# Redesigning a minibinder against a RelE/ParE toxin

The target is a bacterial type II toxin-antitoxin system RelE/ParE family toxin.

Target sequence: MTPRYRVEFTRSARKEFERLPAKFRSKVIEALTLLSVNPYSELLQIKKLRGEEHLFRVRLRDHRVVYEIRDKTLVVTVIKIGHRREVYRR

Starting binder: QIDFTSLDFRKFKSAEGLLKSVIRQLRRAFKGNPELATSFIDALQSALKKAKSPEEIRAFAIAFQNLIQSFEKESQ

Predicted complex (target, then binder):
Amino acid sequence: MTPRYRVEFTRSARKEFERLPAKFRSKVIEALTLLSVNPYSELLQIKKLRGEEHLFRVRLRDHRVVYEIRDKTLVVTVIKIGHRREVYRR
Amino acid sequence: QIDFTSLDFRKFKSAEGLLKSVIRQLRRAFKGNPELATSFIDALQSALKKAKSPEEIRAFAIAFQNLIQSFEKESQ
């Protein structure tokens, strides 16, 4: 089984990733690795964000990763990473 | 540049030498950000412990390489 999607980060998501505690950074990397194979993987706690085209989030314990899937170019773009309270703040 | 596509994890009697080589490549690739290198090393070690088949190991390695390349591209 080979990865079908390339994963990239927005500049802000890259900064959020680097600010995570080390233990969460490694868990995020593991999740993103799975998403690159199948961004709809049932092995992850994924939900589609309502009202937002092509936006999804995956829950990793206390944290959430928001990402966009572009199926035509096979790209997953990480948009936001943070504690679940901060990710949902408006 | 890192290339994990040619690795054959199932043929290694000892993963220590292979892992050391991969870790060295990761540290070289991220020498300006050792905490990031450590995060990738930890994820790799965790994935190798959990992999149940050589195909899973190869898939993780290829996906891992793609993710690392995304970080290298942005850091330049």
């Amino acid at each position: 089984m080979t990865p079908r999607y390339r994963v990239e980060f927005t500049r802000s998501a890259r900064k959020e990733f680097e600010r995570l505690p080390a233990k969460f950074r490694s868990k995020v990397i593991e999740a993103l690795t799975l998403l690159s194979v199948n961004p709809y993987s049932e092995l992850l706690q994924i939900k589609k964000l309502r009202g937002e085209e092509h936006l999804f989030r995956v829950r990793l314990r206390d944290h959430r990763v928001v990402y966009e899937i572009r199926d035509k170019t096979l790209v997953v773009t990480v948009i936001k990473i943070g504690h679940r309270r901060e990710v949902y703040r408006r | 540049q890192i290339d994990f596509t040619s690795l054959d994890f199932r043929k290694f009697k000892s993963a220590e030498g292979l892992l050391k080589s991969v870790i060295r490549q990761l540290r070289r690739a991220f020498k300006g950000n050792p905490e990031l290198a450590t995060s990738f090393i930890d994820a790799l070690q965790s994935a190798l412990k959990k992999a149940k088949s050589p195909e899973e190991i190869r898939a993780f390695a290829i996906a891992f390489q793609n993710l690392i390349q995304s970080f290298e591209k942005e850091s330049q």

Every structure and outcome here is a computational prediction, not an assay result.

## S to T at position 14, E to A at 35, S to I at 39

Problem: Binder S14 has no steady contact, while E35 salt-bridges target R25 and S39 hydrogen-bonds to it. Do these replacements favour or disfavour binding?

Solution: They disfavour predicted binding, and no reliable pose emerges, perhaps because both polar links to R25 go. The starting binder remains the parent, the best design so far.

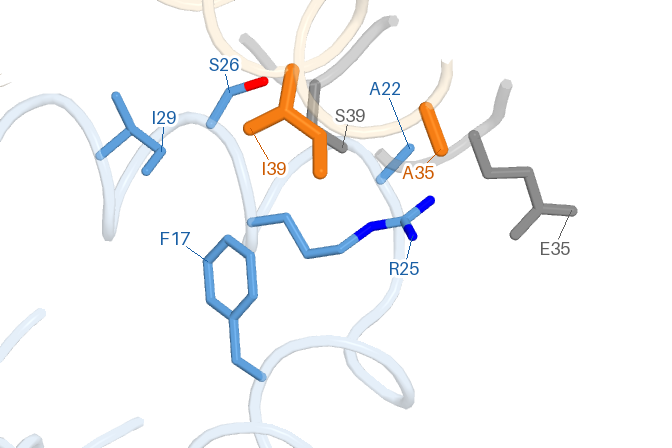
Replacements at 35 and 39 (old side chains gray, new orange) near target R25 and S26 (blue). In every panel, a dashed line is a polar contact in that particular model; the text counts only contacts that most of the models share.

## F to A at position 60, L to Y at 67, F to L at 71

Problem: Binder F60 touches target T33, while L67 and F71 cover a patch including target V7, F9 and F17. Would binding suffer with these replacements?

Solution: Yes, predicted binding suffers, with no convincing pose. Reshaping so much hydrophobic surface probably spoils the fit.

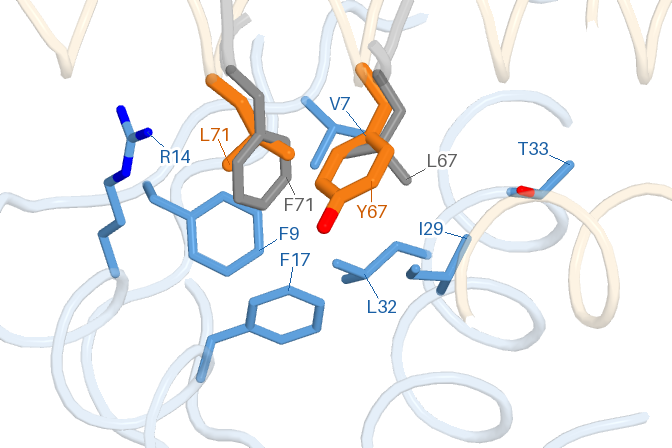
Replacements at 67 and 71 near target V7, F9 and F17.

## E to K at position 74

Problem: Binder E74 salt-bridges target R14. Will lysine engage the target more strongly?

Solution: No, about as strongly in the model, so the parent stays. K74 only grazes R14, suggesting the bridge is dispensable.

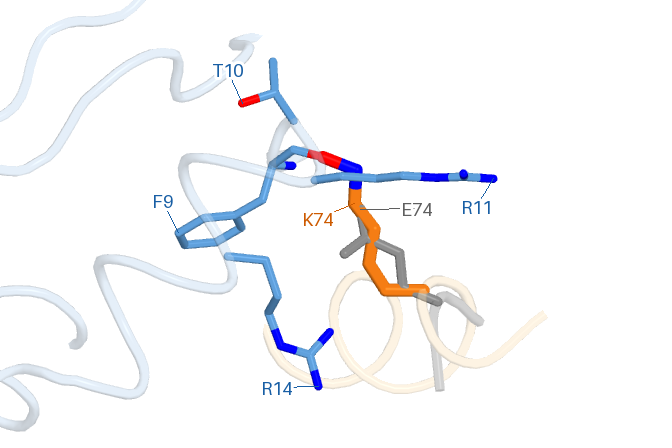
E to K at 74 near target R14.

## I to F at position 62

Problem: Binder I62 rests against target P3. Should this replacement be avoided?

Solution: No, it boosts predicted binding and is kept. F62 still meets P3, and its ring may cover proline better, although hydrogen bonds to target V7 and R14 disappear.

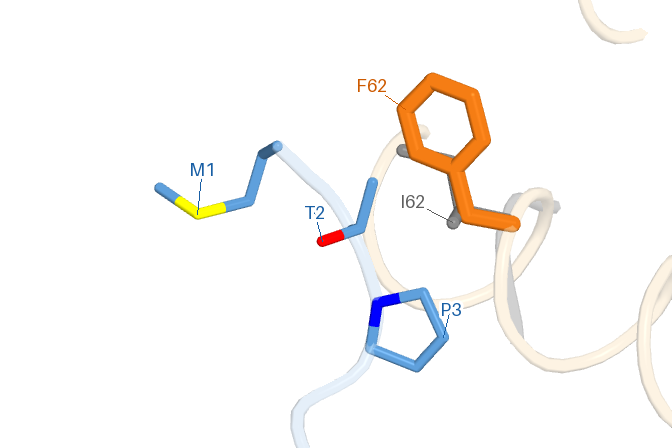
I to F at 62 near target P3.

## N to D at position 66

Problem: Binder N66 brushes target P3. How does this design fare against the parent?

Solution: It is predicted to fare worse. D66 salt-bridges target R4, but packing lost elsewhere, on target P3 and I29, may outweigh that.

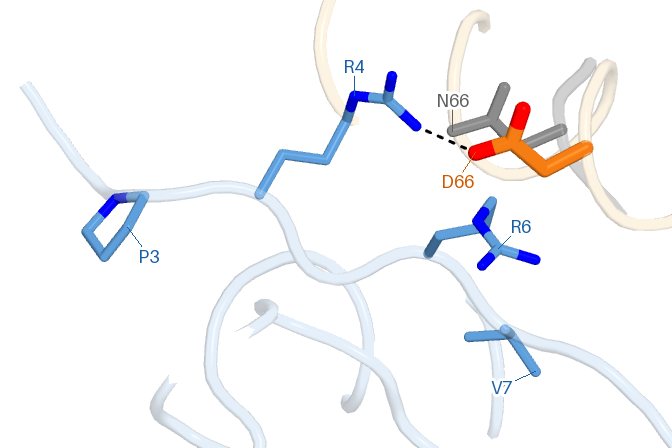
N to D at 66 near target P3 and R4.

## S to G at position 46

Problem: Binder S46 hydrogen-bonds to target E30. Does glycine favour or disfavour binding?

Solution: It does neither in the model, and S46 stays. The bond vanishes, perhaps offset by binder S70 regaining the backbone of target V7.

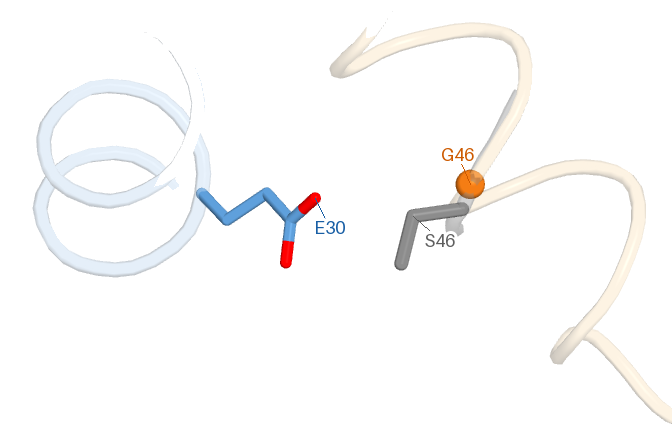
S to G at 46 near target E30.

## A to L at position 47, I to R at 57, K to R at 73

Problem: Binder A47 scarcely reaches target E30, and I57 and K73 lack steady contacts. Would binding suffer with these replacements?

Solution: No, predicted binding improves, and all three carry forward. L47 lies across target E30, T33 and L34. Neither arginine makes a lasting contact, so leucine is the likeliest contributor, though it is not tested alone.

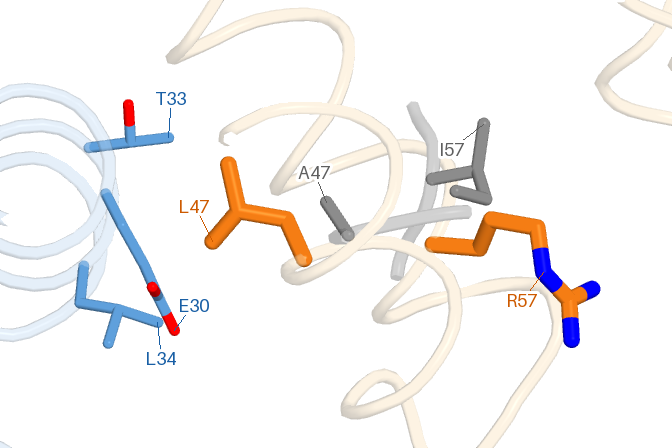
Replacements at 47 and 57, with target E30, T33 and L34.

## S to W at position 39, F to T at 40, A to V at 63

Problem: Binder S39 contacts target A22, R25 and S26; F40 meets target I29, and A63 target P3. Will this design engage more strongly?

Solution: No, less strongly by prediction. The pose shifts, and although W39 and V63 find new packing, binder positions 40 and 43 both lose I29, which may explain the drop.

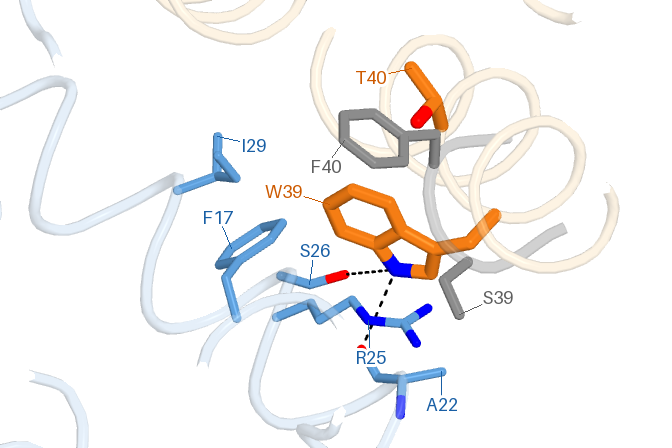
Replacements at 39 and 40 near target R25 and I29, with the old binder overlaid on the new pose.

## D to N at position 42, L to N at 47, F to L at 60

Problem: Binder D42 grazes target S26, while L47 and F60 together cover target E30, T33, L34 and V37. Should these replacements be avoided?

Solution: Yes, predicted binding drops sharply. N42 still grazes S26, N47 keeps only E30, and L60 merely brushes T33. Uncovering hydrophobic L34 and V37 is the probable cost.

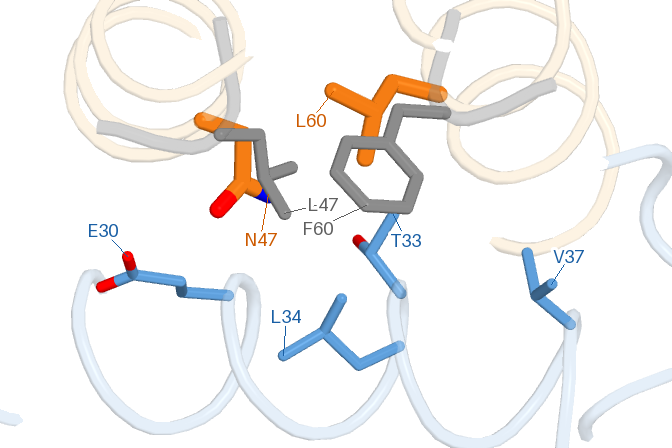
Replacements at 47 and 60 near target T33, L34 and V37.

## S to I at position 39

Problem: Binder S39 lies against target R25 and S26 and hydrogen-bonds to the backbone of target A22. How does isoleucine compare?

Solution: It fares about equally in the model, and the parent stays. I39 trades the A22 bond for packing, apparently an even exchange.

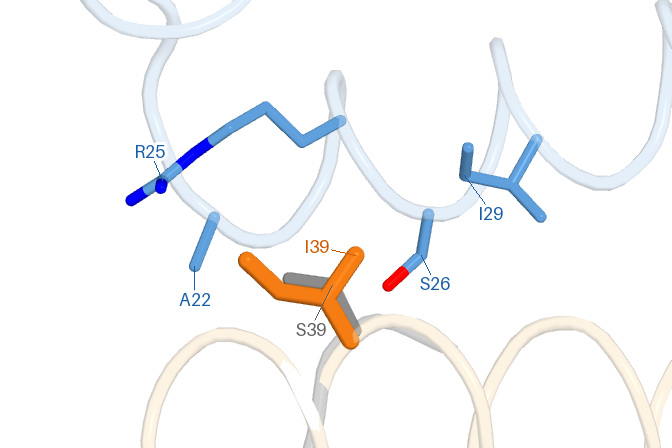
S to I at 39 near target A22, R25 and S26.

## N to D at position 66, S to T at 70, E to Q at 74

Problem: Binder N66 brushes target P3. S70 and E74 hydrogen-bond to the target backbone at V7 and F9, and E74 salt-bridges target R14. Do these replacements favour or disfavour binding?

Solution: They favour predicted binding, giving a new parent. Both backbone bonds survive, D66 bridges target R4, T70 adds packing against F9, and Q74's backbone bonds to R14. D66 alone hurt an earlier parent, so its value may depend on its neighbours.

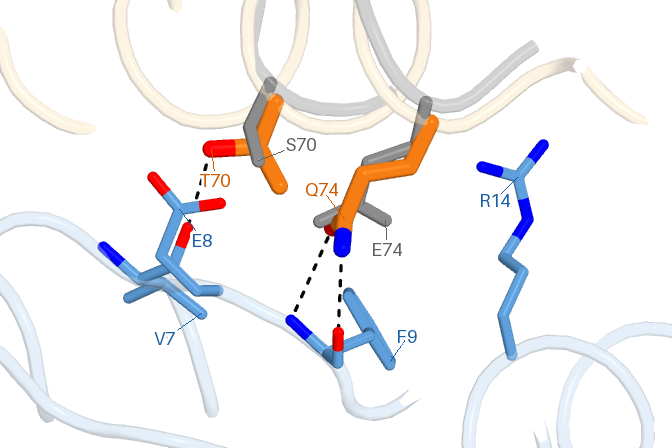
Replacements at 70 and 74 near target V7, F9 and R14.

## F to K at position 40, D to T at 42, Q to R at 74

Problem: Binder F40 meets target I29, D42 grazes target S26, and Q74 bonds to target F9 and R14. Would binding suffer with these replacements?

Solution: Yes, predicted binding suffers badly. The binder sits differently, with K40 on target L43, and T42 and R74 disengaged. A charge probably suits the hydrophobic I29 site poorly.

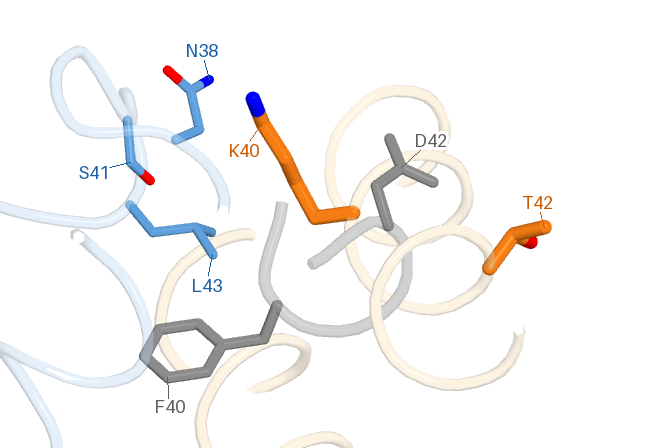
Replacements at 40 and 42, with target N38, S41 and L43 and the old binder overlaid on the new pose.

## L to I at positions 47 and 67, T to S at 70

Problem: Binder L47 covers target E30, T33 and L34; L67 touches target V7, I29 and L32; T70 contacts target V7 and F9. Will this design engage more strongly?

Solution: No, less strongly in the model. I47 keeps its partners, but I67 swaps I29 for T33 and S70 loses F9. Side-chain branching and a single methyl may matter here.

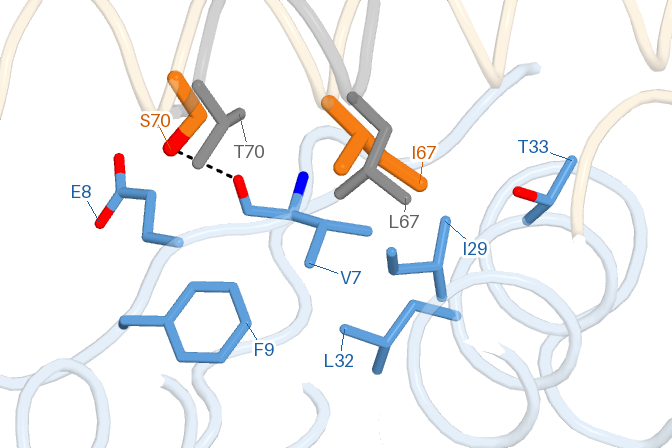
Replacements at 67 and 70 near target V7, F9 and I29.

## F to W at position 40, K to A at 50, F to Y at 64

Problem: Binder F40 touches target I29, K50 salt-bridges target E30, and F64 meets target T33. Should these replacements be avoided?

Solution: Yes, predicted binding drops. W40 and Y64 both lean on I29, while A50 loses E30. The missing bridge or crowding by larger rings could be responsible.

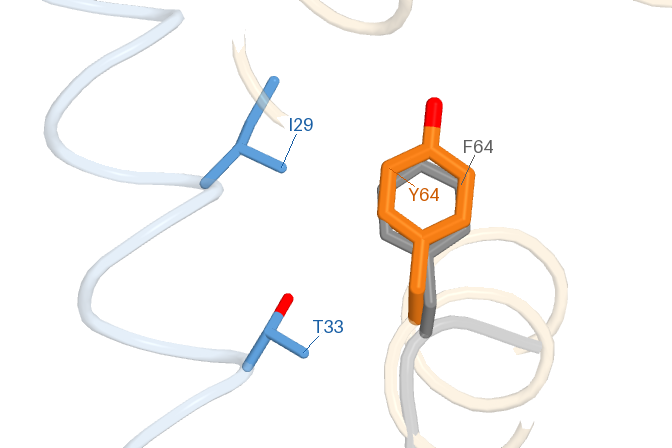
F to Y at 64 near target I29 and T33.

## L to Q at position 47

Problem: Binder L47 spans target E30, T33 and L34. How does glutamine fare against the parent?

Solution: It is predicted to fare far worse. Q47 hydrogen-bonds to T33 and the E30 backbone but gives up leucine's packing. This lone replacement suggests that polar bonds cannot substitute for hydrophobic cover here.

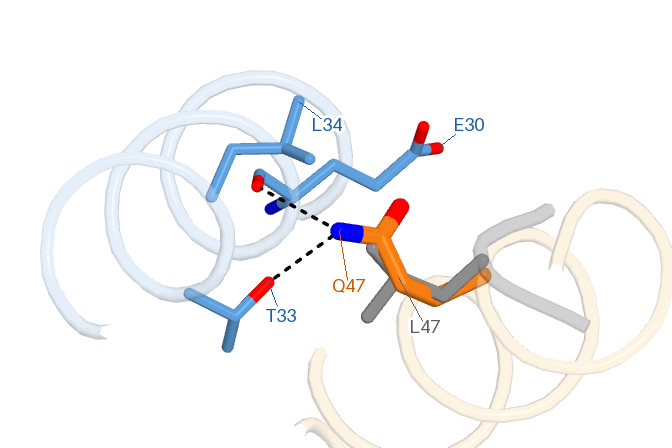
L to Q at 47 near target E30, T33 and L34.

## S to E at position 39, K to H at 50, F to N at 64

Problem: Binder S39 contacts target R25 and S26, K50 bridges target E30, and F64 touches target T33. Do these replacements favour or disfavour binding?

Solution: They strongly disfavour predicted binding. Without a trustworthy pose, contacts cannot explain why, though losing both a salt bridge and an aromatic ring is plausible.

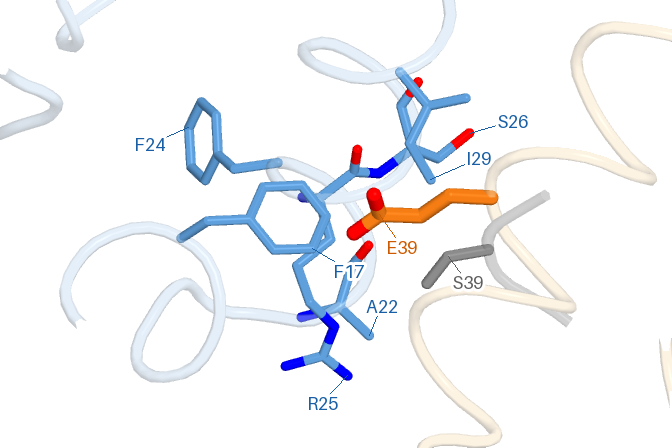
S to E at 39 near target R25 and S26, with the variant overlaid on the parent's pose.

## S to N at position 46, A to T at 63, D to W at 66

Problem: Binder S46 bonds to target E30, A63 skims target R4, T33, S36 and V37, and D66 bridges R4. Would binding suffer with these replacements?

Solution: Yes, predicted binding suffers greatly. N46 keeps its bond, T63 meets S36, and W66 lies on target Y5 and R6. The lost bridge and added bulk may unsettle nearby packing.

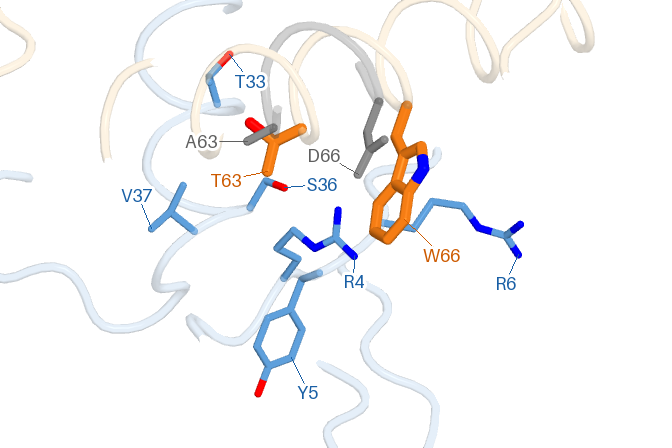
Replacements at 63 and 66 near target R4, Y5, R6 and S36.

## A to N at position 43, D to T at 66, R to H at 73

Problem: Binder A43 nestles against target S26, I29 and E30. D66 bridges target R4, and R73 now bridges target E8, close to the like-charged target R6. Will this design engage more strongly?

Solution: No, far less strongly by prediction, with no dependable pose. Crowding at 43 and the removal of both charges are possible causes.

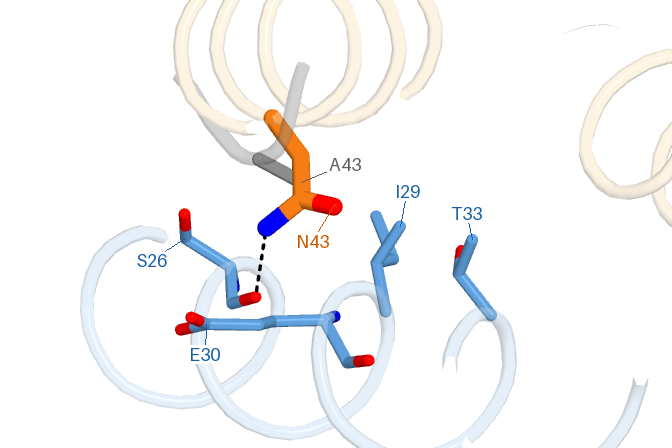
A to N at 43 near target S26, I29 and E30.

## L to F at position 36, A to K at 63, F to L at 71

Problem: Binder L36 touches target F17, A63 skims the surface around target S36, and F71 covers target F9, R14 and F17. Should these replacements be avoided?

Solution: Yes, predicted binding drops. F36 adds target E18 and R25, K63 engages target Y5, S36 and V37, and L71 keeps its partners. Salt bridges to target R25 and R4 break, perhaps outweighing those gains.

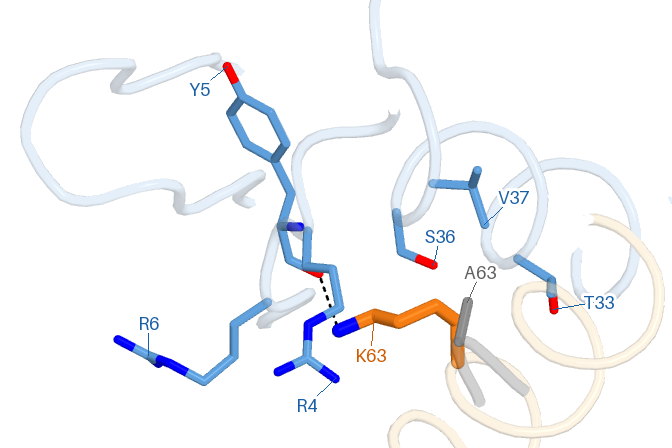
A to K at 63 near target R4, Y5, S36 and V37.

## What this target wants

The best design carries L47, R57, F62, D66, T70, R73 and Q74, and its predicted binding is far better than the starting binder's.

Final binder: QIDFTSLDFRKFKSAEGLLKSVIRQLRRAFKGNPELATSFIDALQSLLKKAKSPEERRAFAFAFQDLIQTFERQSQ

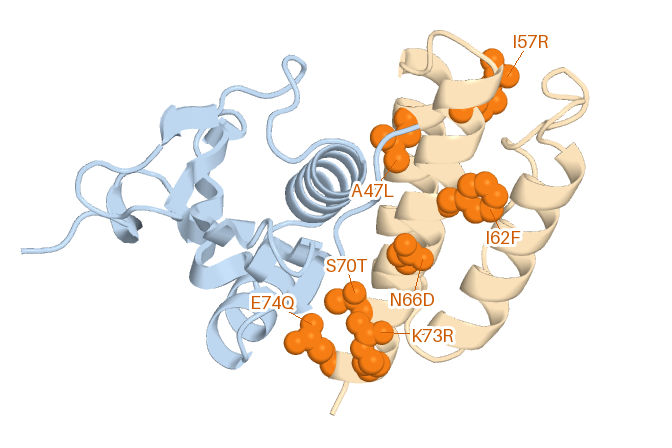
The final complex, with the target pale blue, the binder pale orange and changed side chains as orange spheres.

The predictions favour hydrophobic cover along the target's helix and neighbouring strand. Single replacements support binder L47, over target E30, T33 and L34, and an aromatic F62 near the target's N-terminus. Grouped replacements suggest keeping binder F40, F60, F64, L67 and F71, with small alanines at 43 and 63.

Around that core, the favoured design pairs binder E35, K50, D66 and R73 with target R25, E30, R4 and E8 respectively, while binder T70 and Q74 hydrogen-bond to the strand's backbone. Binder positions 39, 46 and 74 each tolerate a substitution.

The predictions argue against polar residues in the core, especially at 47, and against extra bulk or new salt bridges that come at the expense of existing contacts.